The target is a tyrosine-type recombinase/integrase from Desulfovibrio.

Target sequence: MTLNDAFDLYQQLVLSSSSKRGITTETGRWQHHIAPFLGNFPLEEIRNLQIIQLKRKVEMKNLSPQSVYHCLSLVRRVLRRAVEWELYPGPVPVFRMPQFDNRRLRFLSEPEAAFLLQTLGTRSELWRDIAVFALHTGMRASEIYHLMPSHIDINHRFVRVYDTKNSLNRSIPLN

Starting nanobody, numbered sequentially along the chain: QVQLVESGGGLVQPGRSLRLSCAASGYDLSKSSVAWYRQAPGKQRELVASIFSRGDIYYADSVKGRFTISRDNGKNTVYLQMNSLKPEDTAVYYCNVRKRDYWGQGTQVTVSS

Backbone model:
């Protein structure tokens, strides 16, 4: 039983009840990132080292930590189901998931966005309009602040505080 | 161009056996995962058994020990041997080539006194 065989059964028994977009996303993730490295491995040969190697290969593709998480999570779910279905005895390898902030607070919150736009409106209408466009296109807080010119005092204070927050991407407004 | 033809269904008494065949033309079954599904009236289609390209086999819990899936590459055919049939096995049985999503027309199995 290869990992690809286990995924095929996973598609038949588990993904069959998922949305069409969810099925397409999971199948694409498997075919592009998982199958080329591990797809032909026998389940009993997939150990902790193979998972570490998969993680590194996916990270080398410059995928986001969230995308790396989803690839590893998919393999873990397939292996857990394979044990449940008695396709192999296990054990399921250890998965060390990437660290990332999955909260939408990497984007500005509505109060933070309102404060930024109000502050820019008193200093530069051009940069307020640029910030409105960036917010509507879904730019992250750090990306928006790095667009700002250095002559806007907010960049020095706000960016410095933002860059020193290592576990939460919280904006601390000036004034 | 690709055809899957199921056969071997019928009406049988409980405890009897049937052998279903899935013959393919225009496609080589020996390199594919092939599954048997069944669908009873008013119910969703369910997976019964799979045979994978490398020979591994899966059975649904409801048929383990009673049903046997096998492949004859010389005849390009997959079989489902169904023993100790029960009324709850009554359904239309379909074969499916998983990766190409090819389906047969189905064969009716009815288990009744």
């Amino acid at each position: 039983m290869t990992l690809n065989d286990a995924f095929d059964l996973y598609q038949q028994l588990v993904l069959s009840s998922s949305s069409k977009r969810g099925i397409t996303t999971e199948t694409g993730r498997w075919q592009h990132h998982i199958a080329p490295f591990l797809g032909n491995f026998p389940l009993e040969e997939i150990r902790n080292l193979q998972i570490i190697q998969l993680k590194r290969k996916v990270e080398m593709k410059n995928l986001s930590p969230q995308s790396v998480y989803h690839c590893l999570s998919l393999v873990r779910r397939v292996l857990r189901r394979a044990v449940e279905w008695e396709l192999y005895p296990g054990p399921v390898p250890v998965f060390r998931m990437p660290q990332f902030d999955n909260r939408r607070l990497r984007f500005l919150s509505e109060p933070e966005a309102a404060f930024l736009l109000q502050t820019l409106g008193t200093r530069s209408e051009l940069w307020r309009d640029i910030a409105v466009f960036a917010l509507h296109t879904g730019m992250r807080a750090s990306e928006i602040y790095h667009l700002m010119p250095s002559h806007i005092d907010i960049n020095h204070r706000f960016v410095r505080v933002y860059d020193t927050k290592n576990s939460l991407n919280r904006s601390i407004p000036l004034n | 161009q690709v055809q899957l033809v199921e056969s071997g269904g019928g009406l049988v008494q409980p405890g009897r056996s049937l052998r279903l065949s899935c013959a393919a033309s225009g496609y080589d079954l020996s390199k594919s995962s092939v599954a048997w599904y069944r669908q009873a009236p008013g119910k969703q289609r369910e997976l019964v058994a799979s045979i994978f390209s490398r020979g591994d086999i899966y059975y649904a819990d409801s048929v383990k020990g009673r049903f046997t899936i096998s492949r004859d590459n010389g005849k390009n055919t997959v079989y489902l041997q169904m023993n100790s049939l029960k009324p709850e096995d009554t359904a239309v049985y379909y074969c499916n080539v998983r990766k190409r999503d090819y389906w047969g027309q189905g064969t009716q199995v009815t288990v009744s006194s």

All structures and changes in binding described here come from computer prediction, with nothing measured in the lab.

What happens when the nanobody's CDR2 takes the substitution S50R? Predicted affinity decreases. The original serine only grazes the target's L9 and Q12, and the arginine variant cannot be placed on the target with confidence. A long, charged side chain may be too much for this spot, so the starting sequence remains the working design.

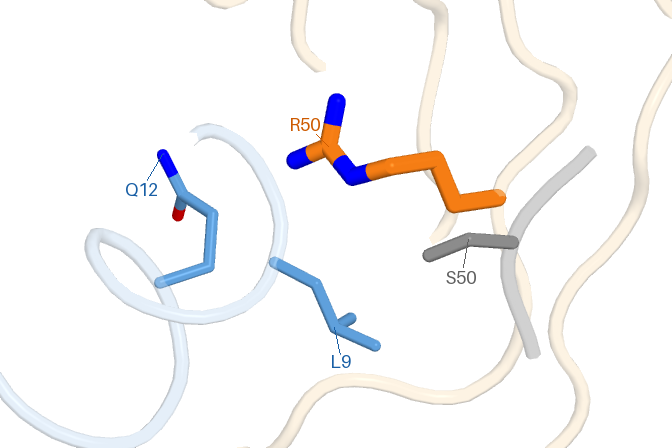
S50R near target L9 and Q12, with the old side chain in gray, the new one in orange and target residues in blue. Dashes in these pictures mark polar contacts in a single prediction; the description keeps to bonds found in a majority of the models.

How does R54S, also in CDR2, fare? It lowers predicted affinity and is set aside. R54 rests against T2, in a loop at the start of the target chain, and a short serine may be unable to replace that contact. No reliable binding pose emerges to test this reading.

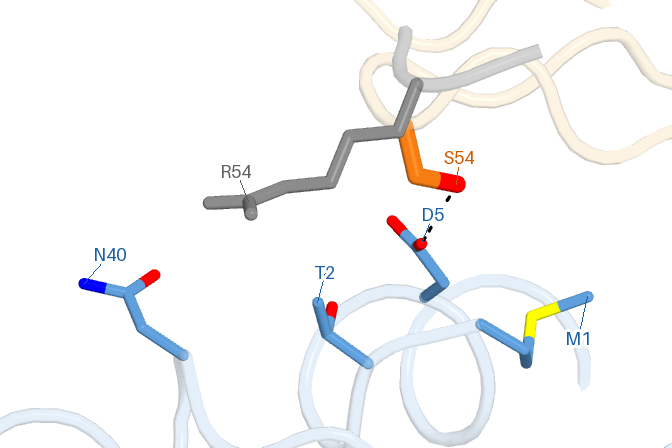
R54S with target M1, T2, D5 and N40.

What about S53F, one position earlier? The result is a decrease in predicted affinity, and the working design keeps its serine. S53 makes only slight contact with the target's D5. The variant's placement is uncertain, but a bulky, nonpolar ring would plausibly be a poor neighbor for that carboxylate.

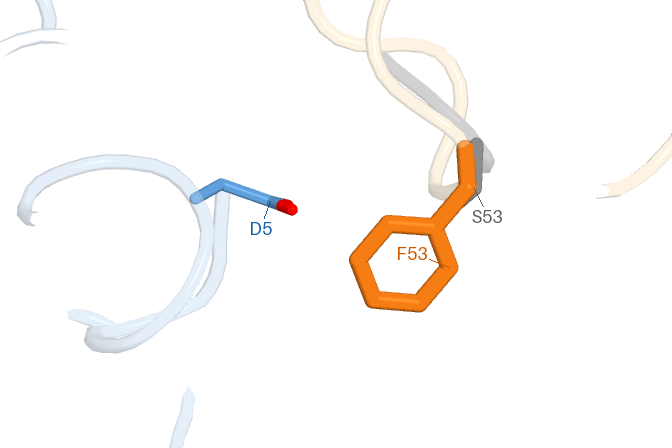
S53F beside target D5, with the variant laid onto the earlier design's pose.

What does D56P do in the same loop? Predicted affinity drops, so D56 stays. This aspartate lies against the target's M1 and hydrogen bonds to its backbone, although it also sits near the like-charged D5. Proline has no polar side chain to make that bond and restricts the loop's shape. Either could matter, since the variant has no dependable pose to inspect.

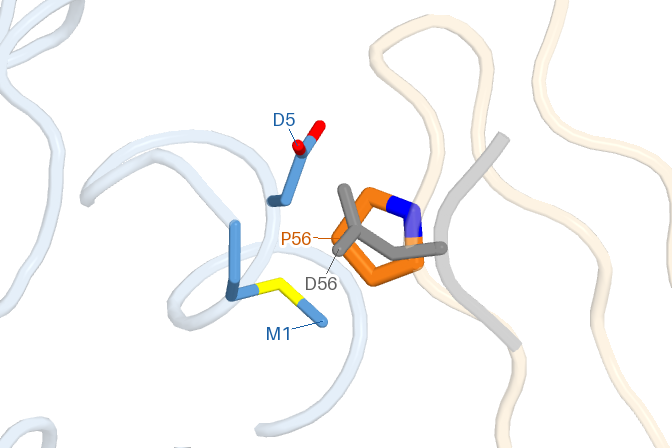
D56P near target M1 and D5, with the variant laid onto the earlier design's pose.

And if the substitution is D56S? This variant also has lower predicted affinity and is not kept. Serine removes the negative charge near the target's D5 and could in principle still hydrogen bond to M1. Yet no convincing complex is predicted, and the contacts do not explain the loss.

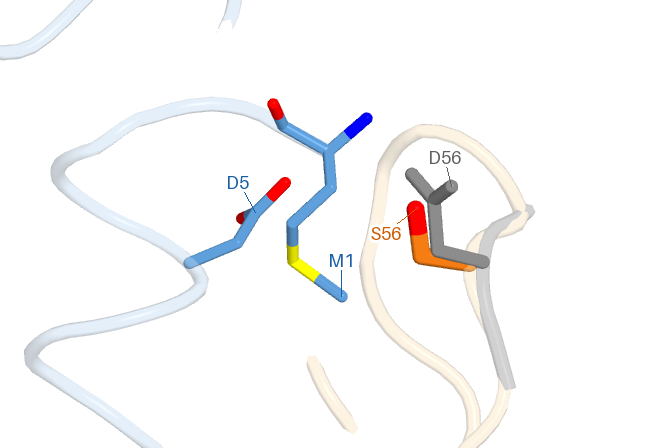
D56S near target M1 and D5, with the variant laid onto the earlier design's pose.

Over in CDR1, what is the effect of S33G? Predicted affinity decreases, and the working design is unchanged. S33 has no consistent contact with the target, so there is no obvious interaction to lose. Glycine may loosen the loop or leave a gap, though the variant's position on the target is too uncertain to say.

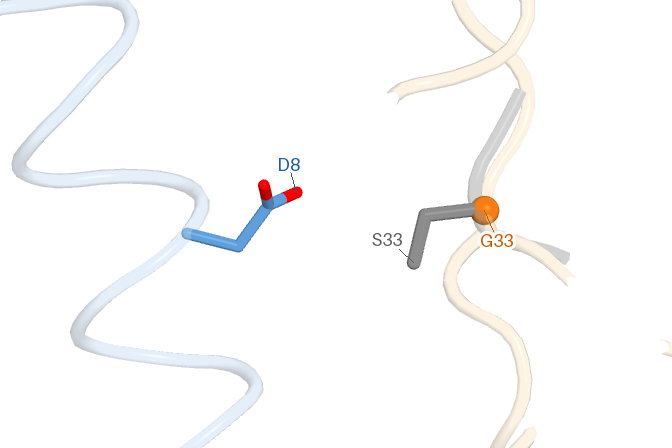
S33G near target D8, with the variant laid onto the earlier design's pose.

How does S33T compare at the same position? Predicted affinity increases, and this variant becomes the working design. Threonine lightly touches the target's D5, where serine had no steady partner. Elsewhere, the nanobody's R98 stops packing against the target's D8 but keeps its salt bridge to it. These small shifts hardly explain the gain. Taken with the glycine result, they suggest that a slightly fuller, less flexible residue suits position 33.

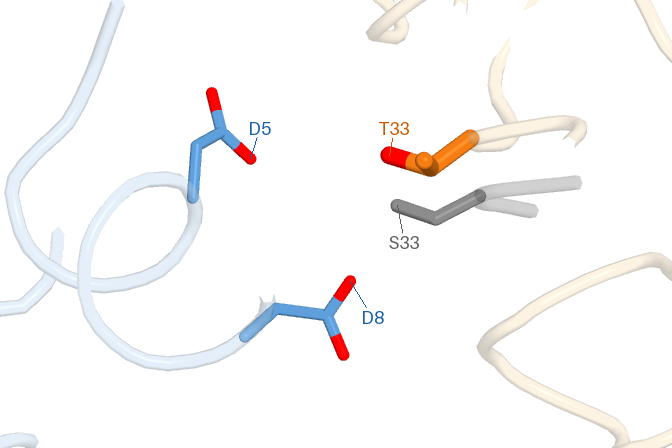
S33T with target D5 and D8.

With T33 in place, what follows from R98H in CDR3? Predicted affinity increases sharply, and S33T/R98H is the new working design. Arginine formed a salt bridge with the target's D8 and leaned on Q12. Histidine gives up that bridge, but packs against D8, Q11 and Q12 and hydrogen bonds to Q11, all on one target helix.

The rest of the interface adjusts too. The nanobody's T33 now hydrogen bonds to D8, and its F52 packs against the same residue. The target's Q12 trades a hydrogen bond with framework Y37 for one with S50. A compact polar ring seems to let the helix settle more snugly against several binder residues, which may be worth more than arginine's salt bridge.

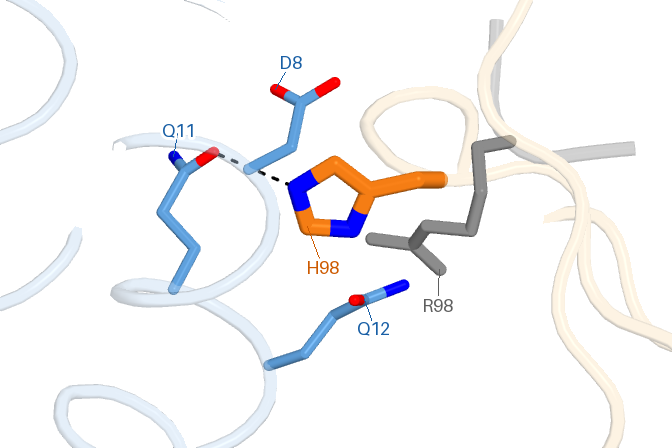
R98H with target D8, Q11 and Q12.

Back in CDR2, how does this design respond to S53R? Predicted affinity falls steeply, and the substitution is discarded. Where serine brushed the target's D5, arginine forms a salt bridge with E86, outside the main site. Meanwhile, binder F52 loses its packing on D8 and H98 loses its packing on Q12. The new bridge appears to come at the expense of the central fit. As with phenylalanine, a large residue at 53 seems hard to accommodate.

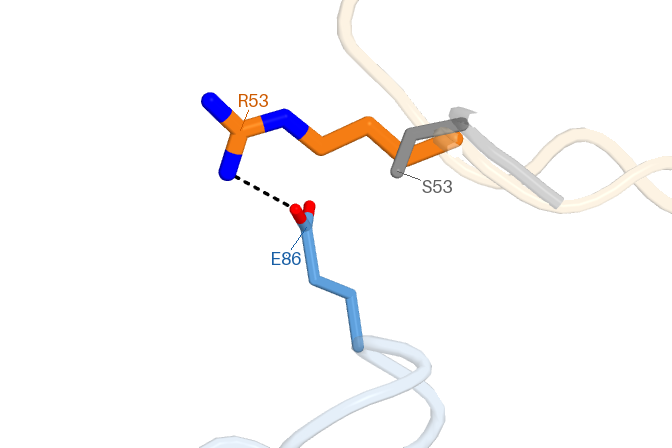
S53R and target E86, with the old binder laid onto the new pose.

What comes of exchanging one ring for another with H98Y? There is a large decrease in predicted affinity, so H98 is retained. Histidine fits against the target's D8, Q11 and Q12, whereas the tyrosine variant finds no trustworthy pose. Tyrosine is longer and puts its polar group farther out, so it may neither fit the space nor reproduce the hydrogen bond to Q11.

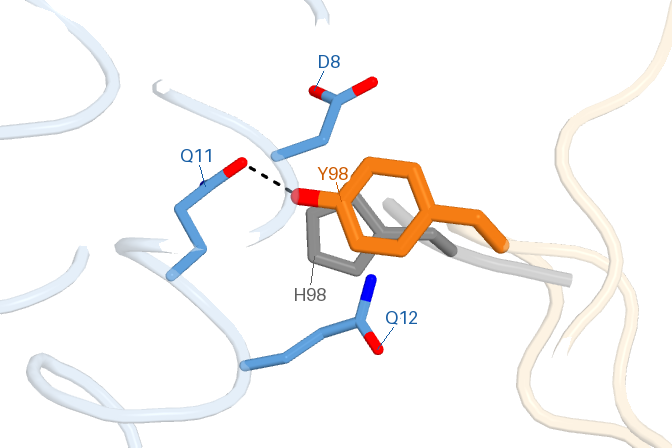
H98Y with target D8, Q11 and Q12.

What is the outcome of Y58G in CDR2? Predicted affinity is much lower, and the working design keeps Y58. The tyrosine covers the target's L9 and L13, a hydrophobic patch formed by successive turns of the helix. Without it, the nanobody cannot be confidently positioned. Losing that nonpolar cover is the likely cause, though glycine's flexibility may contribute.

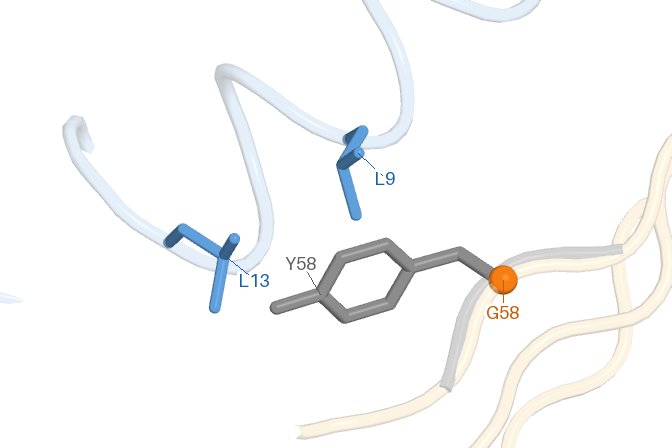
Y58G near target L9 and L13, with the variant laid onto the earlier design's pose.

What does D56S do now that the design carries S33T/R98H? Predicted affinity is about the same, and D56 is left in place. Serine preserves both the packing on the target's M1 and the hydrogen bond to its backbone, while removing the like charge near D5 brings no evident benefit. The same substitution was unfavorable in the starting design, so a better anchored interface may be more forgiving at its edge.

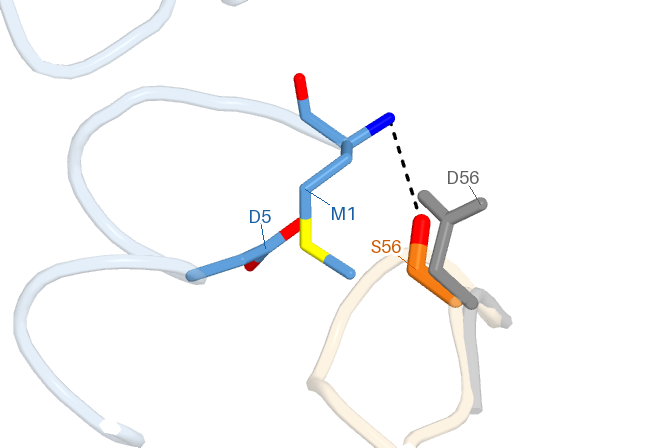
D56S with target M1 and D5.

Returning to CDR3, how does H98N perform? It decreases predicted affinity and is not carried forward. Asparagine keeps the hydrogen bond to the target's Q11 but loses histidine's packing against D8, Q11 and Q12. The bond alone is evidently not enough. Of the four residues tried here, histidine seems to offer the best combination of size, flat surface and polarity.

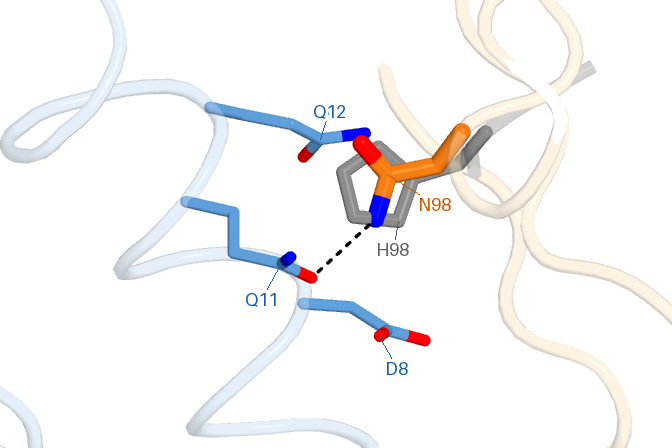
H98N with target D8, Q11 and Q12.

How does R54S behave in the S33T/R98H background? It leaves predicted affinity essentially unchanged, and the working design keeps R54. Arginine's packing on the target's T2 gives way to a hydrogen bond from serine to D5, which may be an even trade. This substitution was also unfavorable at the start, a reminder that an outcome depends on the design in which it is tested.

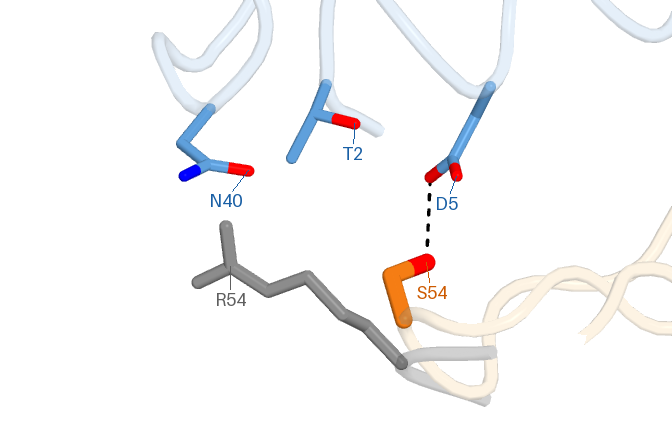
R54S with target T2, D5 and N40.

What does K99R change in CDR3? Predicted affinity holds roughly steady, so K99 stays. Lysine forms a salt bridge with the target's D8 in the working design. Arginine keeps that bridge, packs against F7 and hydrogen bonds to Q11, but binder F52 loses its contact with the target's L9. The gains and the loss may cancel, and either positive side chain appears able to pair with D8.

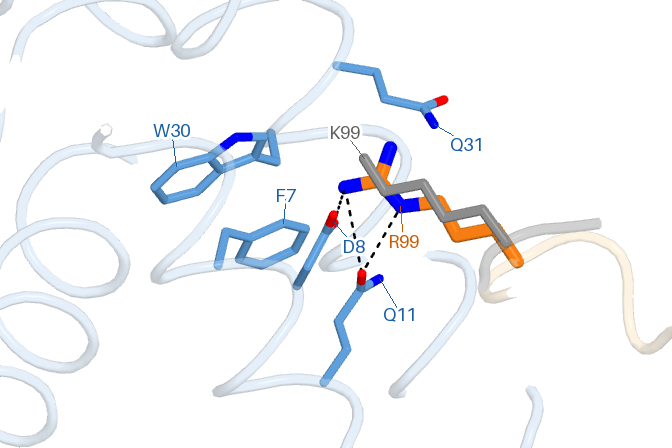
K99R with target F7, D8, Q11, W30 and Q31.

The best design overall is S33T/R98H. Its predicted affinity is far higher than that of the starting nanobody, and its modelled interface is moderately confident.

Final sequence: QVQLVESGGGLVQPGRSLRLSCAASGYDLSKSTVAWYRQAPGKQRELVASIFSRGDIYYADSVKGRFTISRDNGKNTVYLQMNSLKPEDTAVYYCNVHKRDYWGQGTQVTVSS

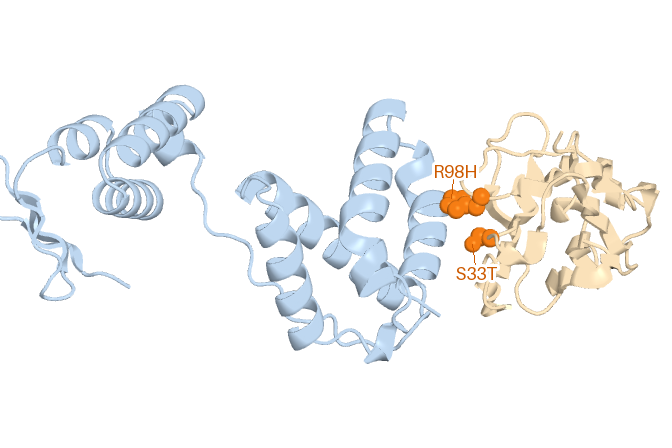
The whole final complex, with the target in pale blue, the nanobody in pale orange and the side chains that differ from the start as orange spheres.

The predictions favor a binder that fits closely along the target's helix from D5 to L13 and reaches the loop residues M1 and T2. On the nonpolar side, binder Y58 covers L9 and L13, F52 spans M1, D5, D8 and L9, and framework L47 lies against Q12 and L13. Of these, only Y58 was varied, and the result argues for keeping a large side chain there. On the polar side, the predictions favor histidine at 98 to pack on the helix and bond to Q11, threonine at 33 to bond to D8, and serine at 50 to bond to Q12. Lysine or arginine at 99 supplies a salt bridge to D8. Positions 54 and 56 each accept serine once T33 and H98 are present.

The predictions disfavor large side chains at 50 and 53, glycine at 33 or 58, and arginine, tyrosine or asparagine in place of H98. Proline at 56 also fares poorly, though it was tried only in the starting design. Above all, they favor a close fit to the helix over an extra salt bridge that disturbs it.